# Designing a minibinder against an RlpA-like barrel

A tryptophan is the most distinctive residue of this site, sitting on a strand flanked by polar and proline-rich loops. It belongs to an RlpA-like protein with a double-psi beta-barrel domain, from leotiomyceta, and the sequence shown may be a single domain of that protein.

Target: MKFSLFALAATAATTVSAGRVGKATFFWQNGNYGYCGAVNPDSAYLIAASPHAGLTCGHTVQITNVGGGINNLGVGNSITATVVDRCPPEECHPNHLDLSVGAFQTLTNGQLDPPGSVEIEWQVLGGGGRGIY

Starting 70-residue minibinder: MTIKEELRERAEKKAEKYNFTATVYERDGNLYLVYRDKDDPDKPEGAPRINLNIPEKQKREIIKKMTVPV

Here is the predicted structure of the unmutated complex.
């Protein structure tokens, strides 16, 4: 709904931030601990976020593929994923989300070929906890 | 051949089909794969990441998944 993206005062009961535009890449954690202290399977929907993203461990995030990938595969696909790890600022700008391979494949209908990234729009749904400094 | 060299060679073969090159670097226990468009080589595309704290055999399996021949 286009209305909710511009109507700061129209729905005071729901604090939905305007979507942030960024890039998604993907990772294999391979059964290792993420920064947030847990082991999660690479098939789950997981985020390694920049320490400057304004995200914390346990935040749930809605992520939509908006283009930039090979042949526009998966444009319009949307997922919910959870912050479980830190992506160093050298690798991830504040709006960049490094996604588990399972999450990325869902966004791209299975495509992992070059360029290895897609453009995304994302917003925080809720949750949160320990910082990812 | 090292795991980094093997990843780069496999990724390059795949990237060539899309007019890209592939480079690989290691940082903080992760292996990163960076694709670059041959027509715009100063603008890297993507940086898929592999956590390297796993047995060597498992690293090779993941490299195969990342670089499935076309």
């Amino acid at each position: 709904m286009k209305f909710s993206l511009f109507a700061l005062a129209a729905t005071a009961a729901t604090t939905v931030s305007a979507g942030r535009v960024g890039k998604a890449t993907f990772f294999w954690q391979n059964g290792n601990y993420g920064y947030c202290g847990a082991v999660n399977p690479d098939s789950a929907y997981l985020i390694a976020a920049s320490p400057h993203a304004g995200l914390t461990c346990g935040h749930t995030v809605q992520i939509t593929n908006v283009g930039g990938g090979i042949n526009n595969l998966g444009v319009g696909n949307s997922i919910t994923a959870t912050v479980v790890d830190r992506c160093p600022p050298e690798e991830c700008h504040p709006n960049h989300l490094d996604l588990s391979v399972g999450a990325f494949q869902t966004l791209t209908n299975g495509q992992l070929d070059p360029p290895g990234s897609v453009e995304i729009e994302w917003q925080v749904l809720g949750g949160g906890g320990r910082g990812i400094y | 051949m090292t795991i980094k060299e093997e990843l780069r060679e496999r990724a390059e073969k795949k990237a060539e089909k899309y007019n890209f090159t592939a480079t690989v670097y290691e940082r903080d226990g992760n292996l990163y794969l960076v694709y670059r468009d041959k027509d715009d080589p100063d603008k890297p595309e993507g940086a898929p990441r592999i956590n390297l704290n796993i047995p060597e055999k498992q690293k090779r399996e993941i490299i195969k998944k990342m670089t499935v021949p076309v």

Every structure and every effect on binding described here comes from computation, and none from experiment. Mutations are always in the binder, and each mutant is made from and compared with the reference, the best design so far.

## The central strand and its flanks

What happens when p.Tyr18Glu and p.Arg49Gln are made together? Tyr18, on the binder's first helix, packs against target Ile70 and Pro114 and hydrogen-bonds to Asp113. Arg49, on the binder's third strand, pairs its backbone with target Phe26 and Trp28, lies against Phe27, hydrogen-bonds to Gln29 and forms salt bridges with Asp85 and Asp98.

The pair is predicted to destabilize the complex greatly, and no reliable binding mode emerges. Glutamine lacks the charge for the salt bridges, while glutamate brings a negative charge near target Asp113. Either could be responsible.

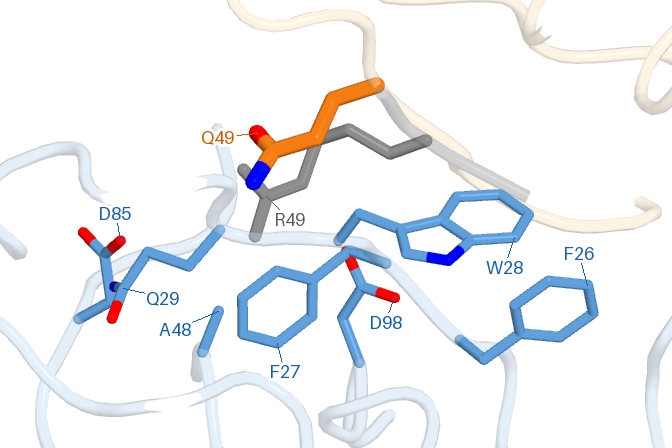
Position 49 in p.Arg49Gln with target Phe26, Phe27, Trp28, Asp85 and Asp98, showing the old side chain in gray, the new one in orange and target residues in blue. In every panel, a dashed line is a polar contact in that particular model; a bond that most other predictions lack is treated as absent in the text.

How does p.Pro69Ile fare? Pro69, at the end of the binder's second helix, has no lasting contact with the target.

This mutant ranks higher and becomes the reference. Ile69 makes no steady contact either, so the interface offers no direct explanation. Proline lacks a backbone amide hydrogen, and replacing it may help the helix end settle.

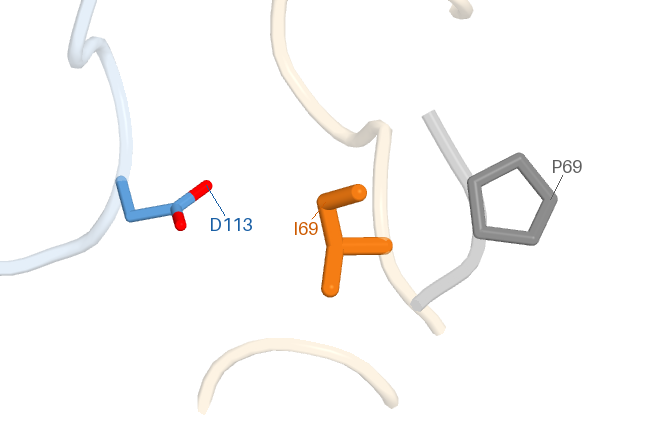
The p.Pro69Ile site with target Asp113.

What follows from combining p.Ala47Ile and p.Asn51Phe? Binder Ala47, in the loop before the third strand, only grazes target Thr25 and Phe26. Asn51, on that strand, makes backbone hydrogen bonds with target Trp28 and Asn30, nestles against Gln29 and Asn32, and hydrogen-bonds to Asn32.

The mutant ranks far lower, and its placement is uncertain. A phenyl ring cannot reproduce an amide's hydrogen bonds and may crowd this polar loop, although the isoleucine could also contribute.

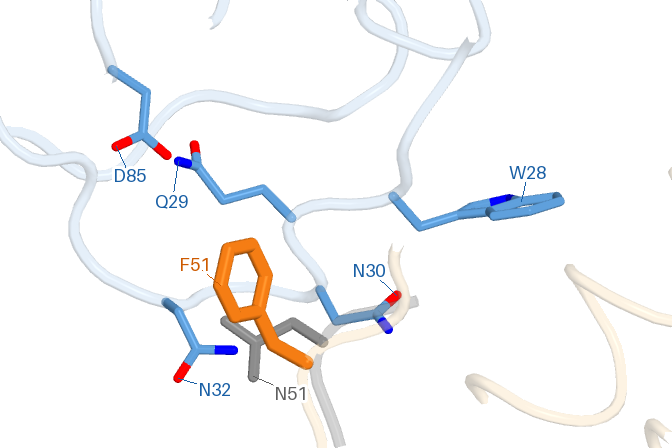
A view of p.Asn51Phe beside target Trp28, Gln29, Asn30 and Asn32.

What does p.Phe20Arg do on the binder's first strand? Phe20 rests on target Pro114 and Pro115.

A large destabilization is predicted, with no dependable docking arrangement. Proline rings pack well against aromatic faces, and a flexible, charged arginine is probably a poor substitute.

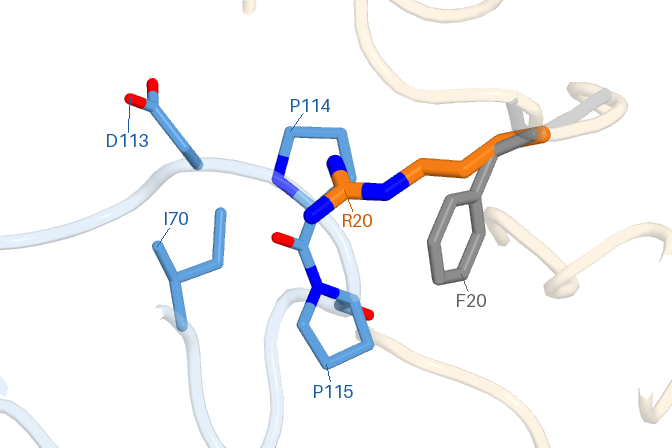
The p.Phe20Arg mutant laid onto the earlier design's pose, with target Ile70, Asp113, Pro114 and Pro115.

How does the complex respond to p.Pro48Ala? Binder Pro48, just before the third strand, packs against target Phe26.

The mutant falls far below the reference and cannot be placed with confidence. Alanine offers the aromatic ring less surface, and it may also loosen the backbone leading into the strand pairing.

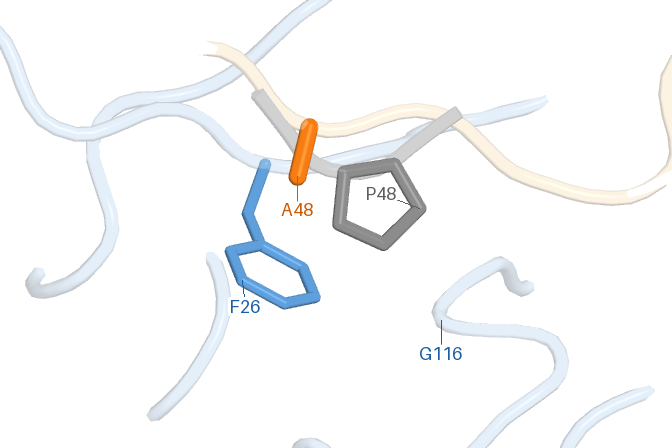
Position 48 in p.Pro48Ala, with target Phe26 and Gly116.

## Around the target's tryptophan and asparagines

What is the effect of p.Ile62Leu in the binder's second helix? Ile62 leans on target Trp28.

It is predicted to destabilize the complex, and the binding mode becomes uncertain. The two side chains are equal in size and similarly hydrophobic, so the position of the branch probably matters, either against the tryptophan or within the binder.

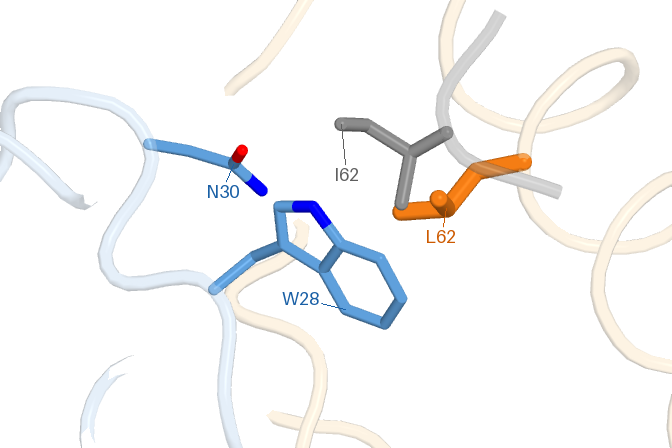
The p.Ile62Leu site beside target Trp28 and Asn30.

Where does p.Arg49Trp rank? Binder Arg49 pairs with the target strand, lies along Phe27 and reaches the carboxylates of Asp85 and Asp98.

It ranks far lower, with no trustworthy model of the complex. Tryptophan has ample surface for packing but no positive charge, which suggests that bulk cannot replace the salt bridges.

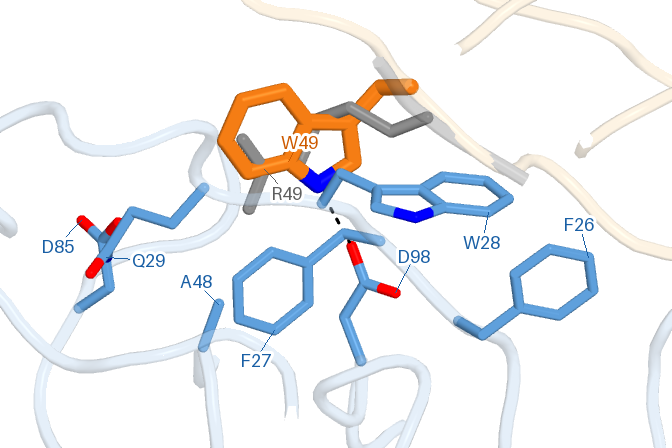
A close-up of p.Arg49Trp among target Phe26, Phe27, Trp28, Asp85 and Asp98.

What comes of p.Asn51Gln, which lengthens the side chain by one methylene? Binder Asn51 sits against target Gln29 and Asn32, hydrogen-bonding to the latter, while backbone bonds link it to Trp28 and Asn30.

The predicted destabilization is large, and the binder finds no convincing position. The longer amide may overshoot its partner. Together with the phenylalanine mutant, this suggests a site suited to a short polar side chain.

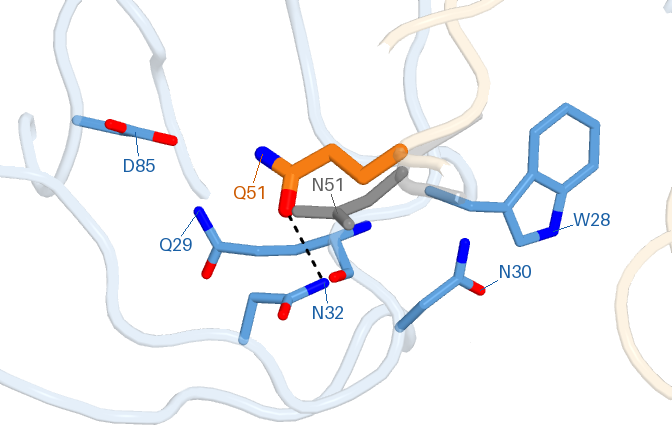
The p.Asn51Gln site with target Trp28, Gln29, Asn30 and Asn32.

How does p.Asn53Tyr compare with the reference? Asn53, in the loop after the binder's third strand, hydrogen-bonds to target Asn32 through both backbone and side chain.

This mutant ranks far lower, and its docking is unresolved. A large ring probably cannot keep the close approach to target Asn32 that asparagine allows.

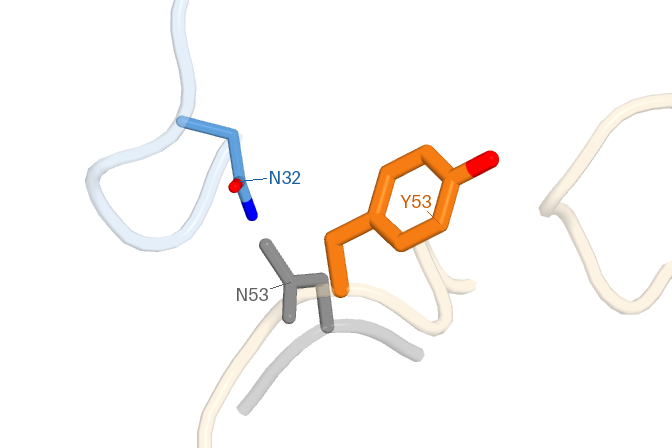
A view of p.Asn53Tyr with target Asn32.

## The binder's third strand and neighboring loops

What do p.Ala47Met and p.Ile69Lys do together? Binder Ala47 just brushes target Thr25 and Phe26, and Ile69 has no steady partner on the target.

The pair is predicted to stabilize the complex, and both mutations enter the reference. Met47 packs against target Glu91, while Lys69 only skims Leu112. Binder Ile62 trades target Trp28 for Asn30, binder Ile54 leaves Asn30, and binder Asn53 loses its side-chain bond to Asn32. Methionine's long, flexible reach is a plausible source of the gain, but the two mutations cannot be separated here.

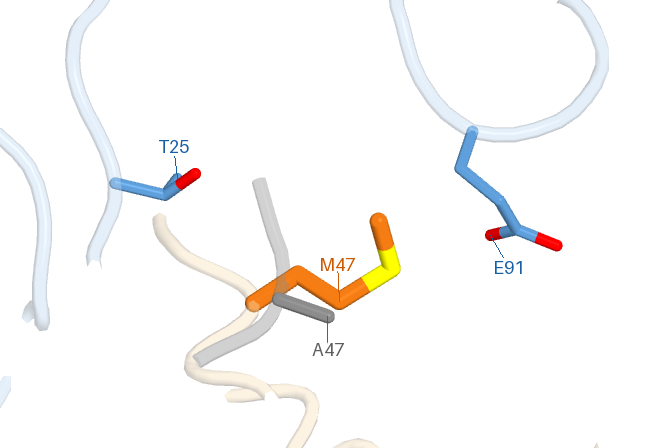
Position 47 in p.Ala47Met, with target Thr25 and Glu91.

What does removing a methylene with p.Ile50Val do? Ile50, on the binder's third strand, packs against target Trp28.

The mutant ranks lower. Val50 still meets the tryptophan, and binder Ile54 regains target Asn30, so the contacts alone do not account for the drop. The smaller side chain may cover the indole ring less fully.

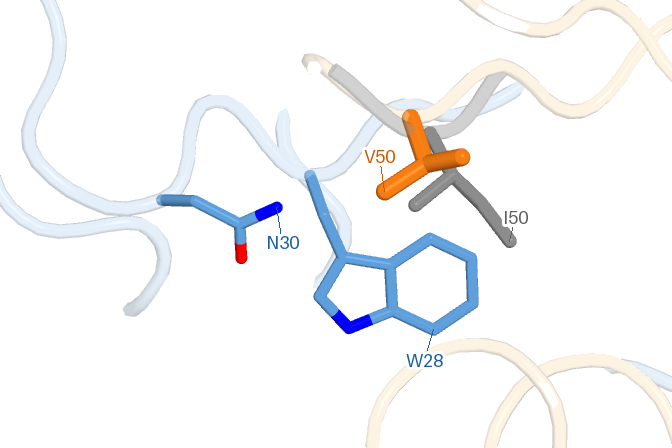
The p.Ile50Val site with target Trp28 and Asn30.

How does the strand respond to p.Arg49Ile? In this reference, binder Arg49 has its backbone pairing, its packing on target Phe27, a hydrogen bond to Gln29 and salt bridges to Asp85 and Asp98.

The complex is predicted to be much less stable, and no credible arrangement is found. Isoleucine generally suits strands, but like glutamine and tryptophan it is uncharged. All these mutants are consistent with the target's aspartates needing a long, positive partner.

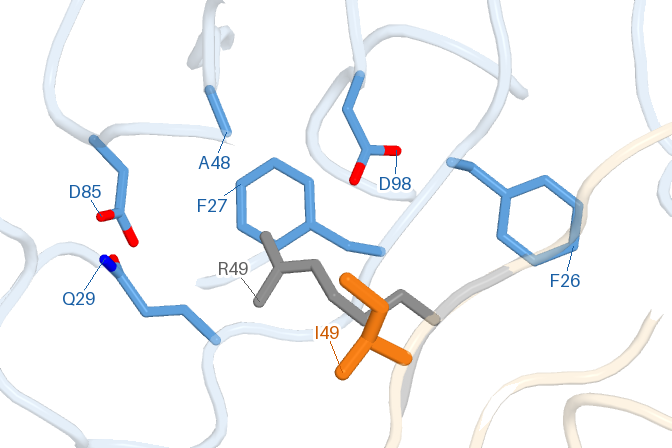
A close-up of p.Arg49Ile with target Phe26, Phe27, Gln29, Asp85 and Asp98.

What results from p.Phe20His with p.Pro44Trp? Binder Phe20 covers target Pro114 and Pro115, whereas Pro44, in a binder loop, makes only glancing contact with target Lys23.

The combination ranks far lower. Trp44 packs on target Lys23 and His96 and makes a backbone hydrogen bond with Lys23, and binder Ile54 reaches target Asn30. However, His20 keeps only Pro114, and binder Tyr35, Glu45 and Arg49 lose contacts with target Gly116, Ser117 and Gln29, respectively. Poorer coverage of the prolines or a disturbed binder loop could each outweigh the new contacts.

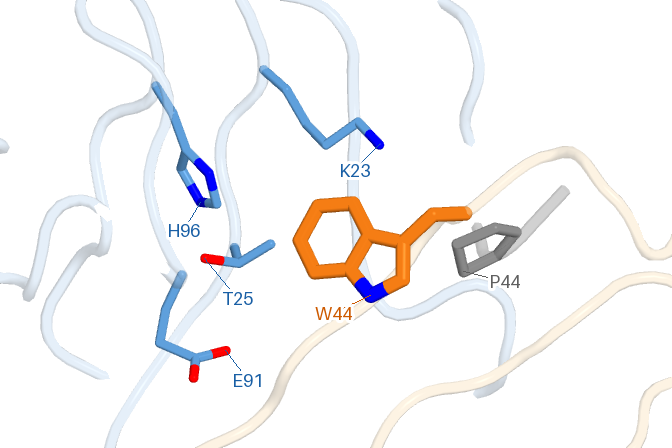
The p.Pro44Trp site with target Lys23, Thr25, Glu91 and His96.

What about p.Leu52Val, just past the third strand? Binder Leu52 scarcely meets target Asn30.

This mutation is predicted to destabilize the complex greatly. Val52 has no steady target contact, and binder Glu45 loses backbone hydrogen bonds with target Lys23 and Ser117, although binder Ile54 and Lys65 gain packing on target Asn30 and Trp28. So small a local contact hardly explains the drop, and leucine may instead support the binder's own shape.

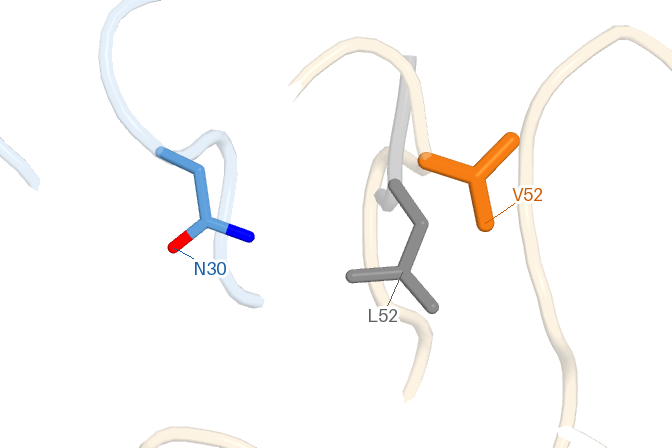
A view of p.Leu52Val beside target Asn30.

How does p.Asn53Tyr behave in the reference carrying Met47 and Lys69? Here binder Asn53 holds target Asn32 only through a backbone hydrogen bond.

Again it ranks far lower. Tyr53 finds no lasting partner, and binder Arg49 and Asn51 both lose their hydrogen bonds to target Gln29. In both backgrounds, the ring may keep this loop from seating closely.

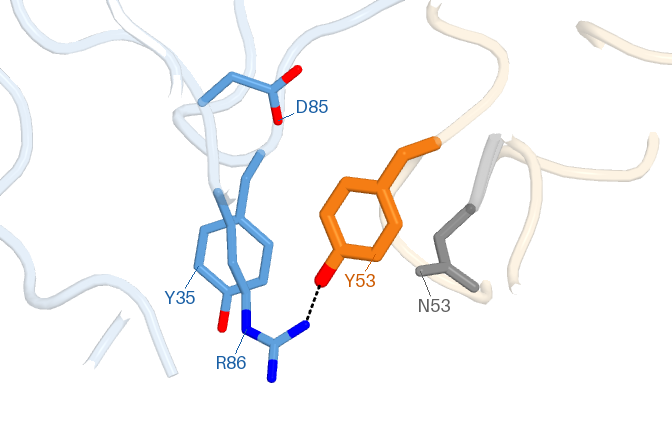
The p.Asn53Tyr site, with the old binder laid onto the new pose and target Tyr35, Asp85 and Arg86 drawn.

## The binder's helices and the target's outer loops

What happens with p.Lys4Leu and p.Met47Ala together? Lys4, in the binder's first helix, makes no steady target contact, while Met47 lies against target Glu91.

The prediction is a much less stable complex. Leu4 also stays clear of the target, and Ala47 only grazes target Thr25, Phe26 and Gly116. Binder Ile50 loses target Trp28, though binder Ile54 and Val70 pick up target Asn30 and Leu112. This fits a useful role for Met47, but an effect of Leu4 on the binder's fold cannot be excluded.

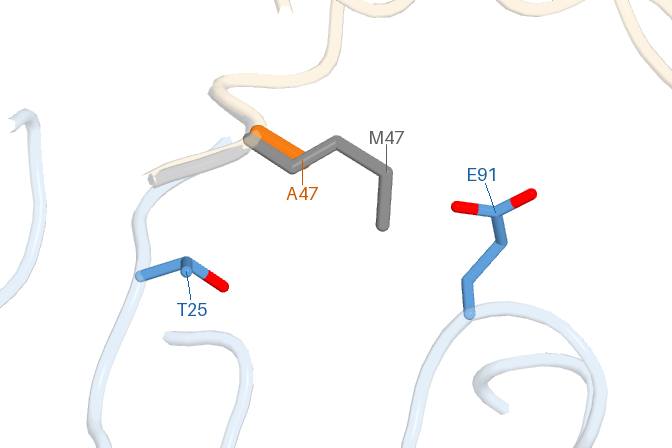
Position 47 in p.Met47Ala, with target Thr25 and Glu91.

What is the effect of p.Met66Ile in the second helix? Binder Met66 packs against target Trp28.

The mutant ranks higher and takes over as the reference. Ile66 keeps the tryptophan contact, while binder Arg27 loses a salt bridge to target Glu90 and binder Ile62 leaves target Asn30. No added contact explains the gain, but a less flexible hydrophobic side chain may fit the ring at a lower entropic cost.

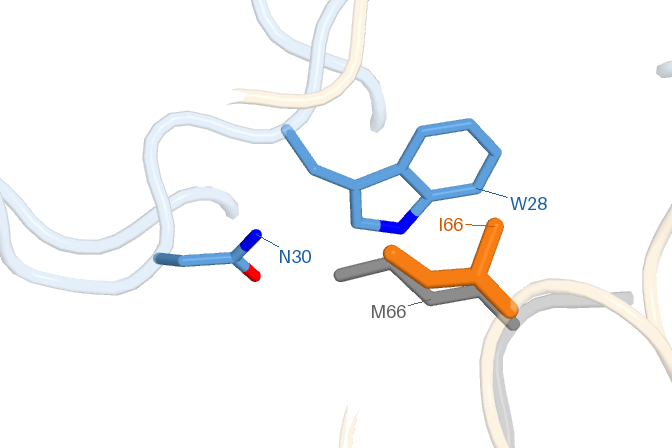
The p.Met66Ile site with target Trp28 and Asn30.

How does p.Phe20Arg fare with Ile66 in place? Binder Phe20 still lies over target Pro114 and Pro115.

It is predicted to destabilize the complex greatly, and the binder shifts. Arg20 forms a salt bridge with target Asp113, binder Arg27 and Tyr32 reach target Pro88, and Arg27 regains Glu90. Meanwhile binder Lys14 loses target Pro114, and binder Tyr18 loses its packing on target Ile70 and its hydrogen bond to Asp113. The new charge pairs apparently cannot repay the loss of aromatic packing on this loop.

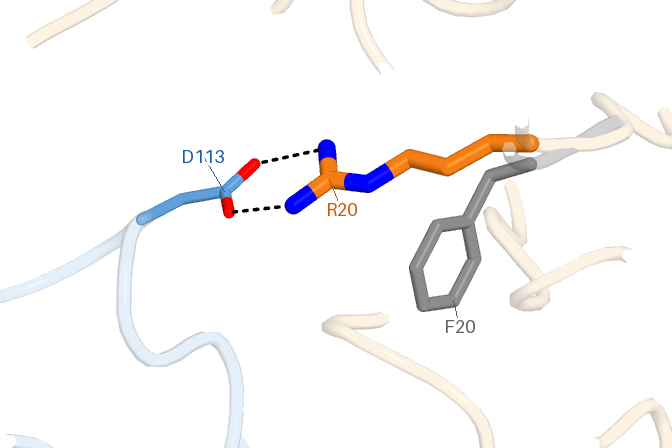
The p.Phe20Arg site beside target Asp113, with the old binder laid onto the new pose.

## What the target wants

The best design carries p.Ala47Met, p.Met66Ile and p.Pro69Lys, the last reached by way of isoleucine. It ranks far higher than the start, and its interface is predicted with confidence.

Final sequence: MTIKEELRERAEKKAEKYNFTATVYERDGNLYLVYRDKDDPDKPEGMPRINLNIPEKQKREIIKKITVKV

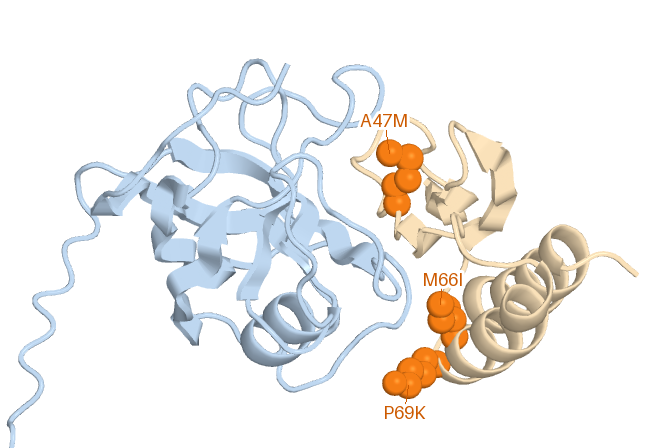
The whole final complex, with the target in pale blue, the binder in pale orange and side chains that differ from the start as orange spheres.

The predictions favor a binder strand paired with target Phe26 and Trp28. On that strand, binder Arg49 supplies a long, positive side chain for target Asp85 and Asp98, and Asn51 supplies a short amide for target Gln29 and Asn32. Binder Pro48, Leu52 and Asn53 are best kept around it.

Target Trp28 is predicted to prefer closely fitted hydrophobic partners, with isoleucine favored at binder positions 50 and 66. Isoleucine also outranks leucine at 62, though it has no steady target contact in the final model. Target Pro114 and Pro115 are covered by binder Phe20, Tyr18 and Tyr35 between them, with binder Lys14 pairing with target Asp113. Target Glu91 meets binder Tyr25, Arg27, Tyr32 and Met47, although methionine's benefit is never tested alone.

The predictions argue against uncharged residues at binder position 49, larger ones at 51 and 53, smaller ones at 48, 50 and 52, and arginine at 20. They also argue against gaining a new contact at the expense of the existing fit.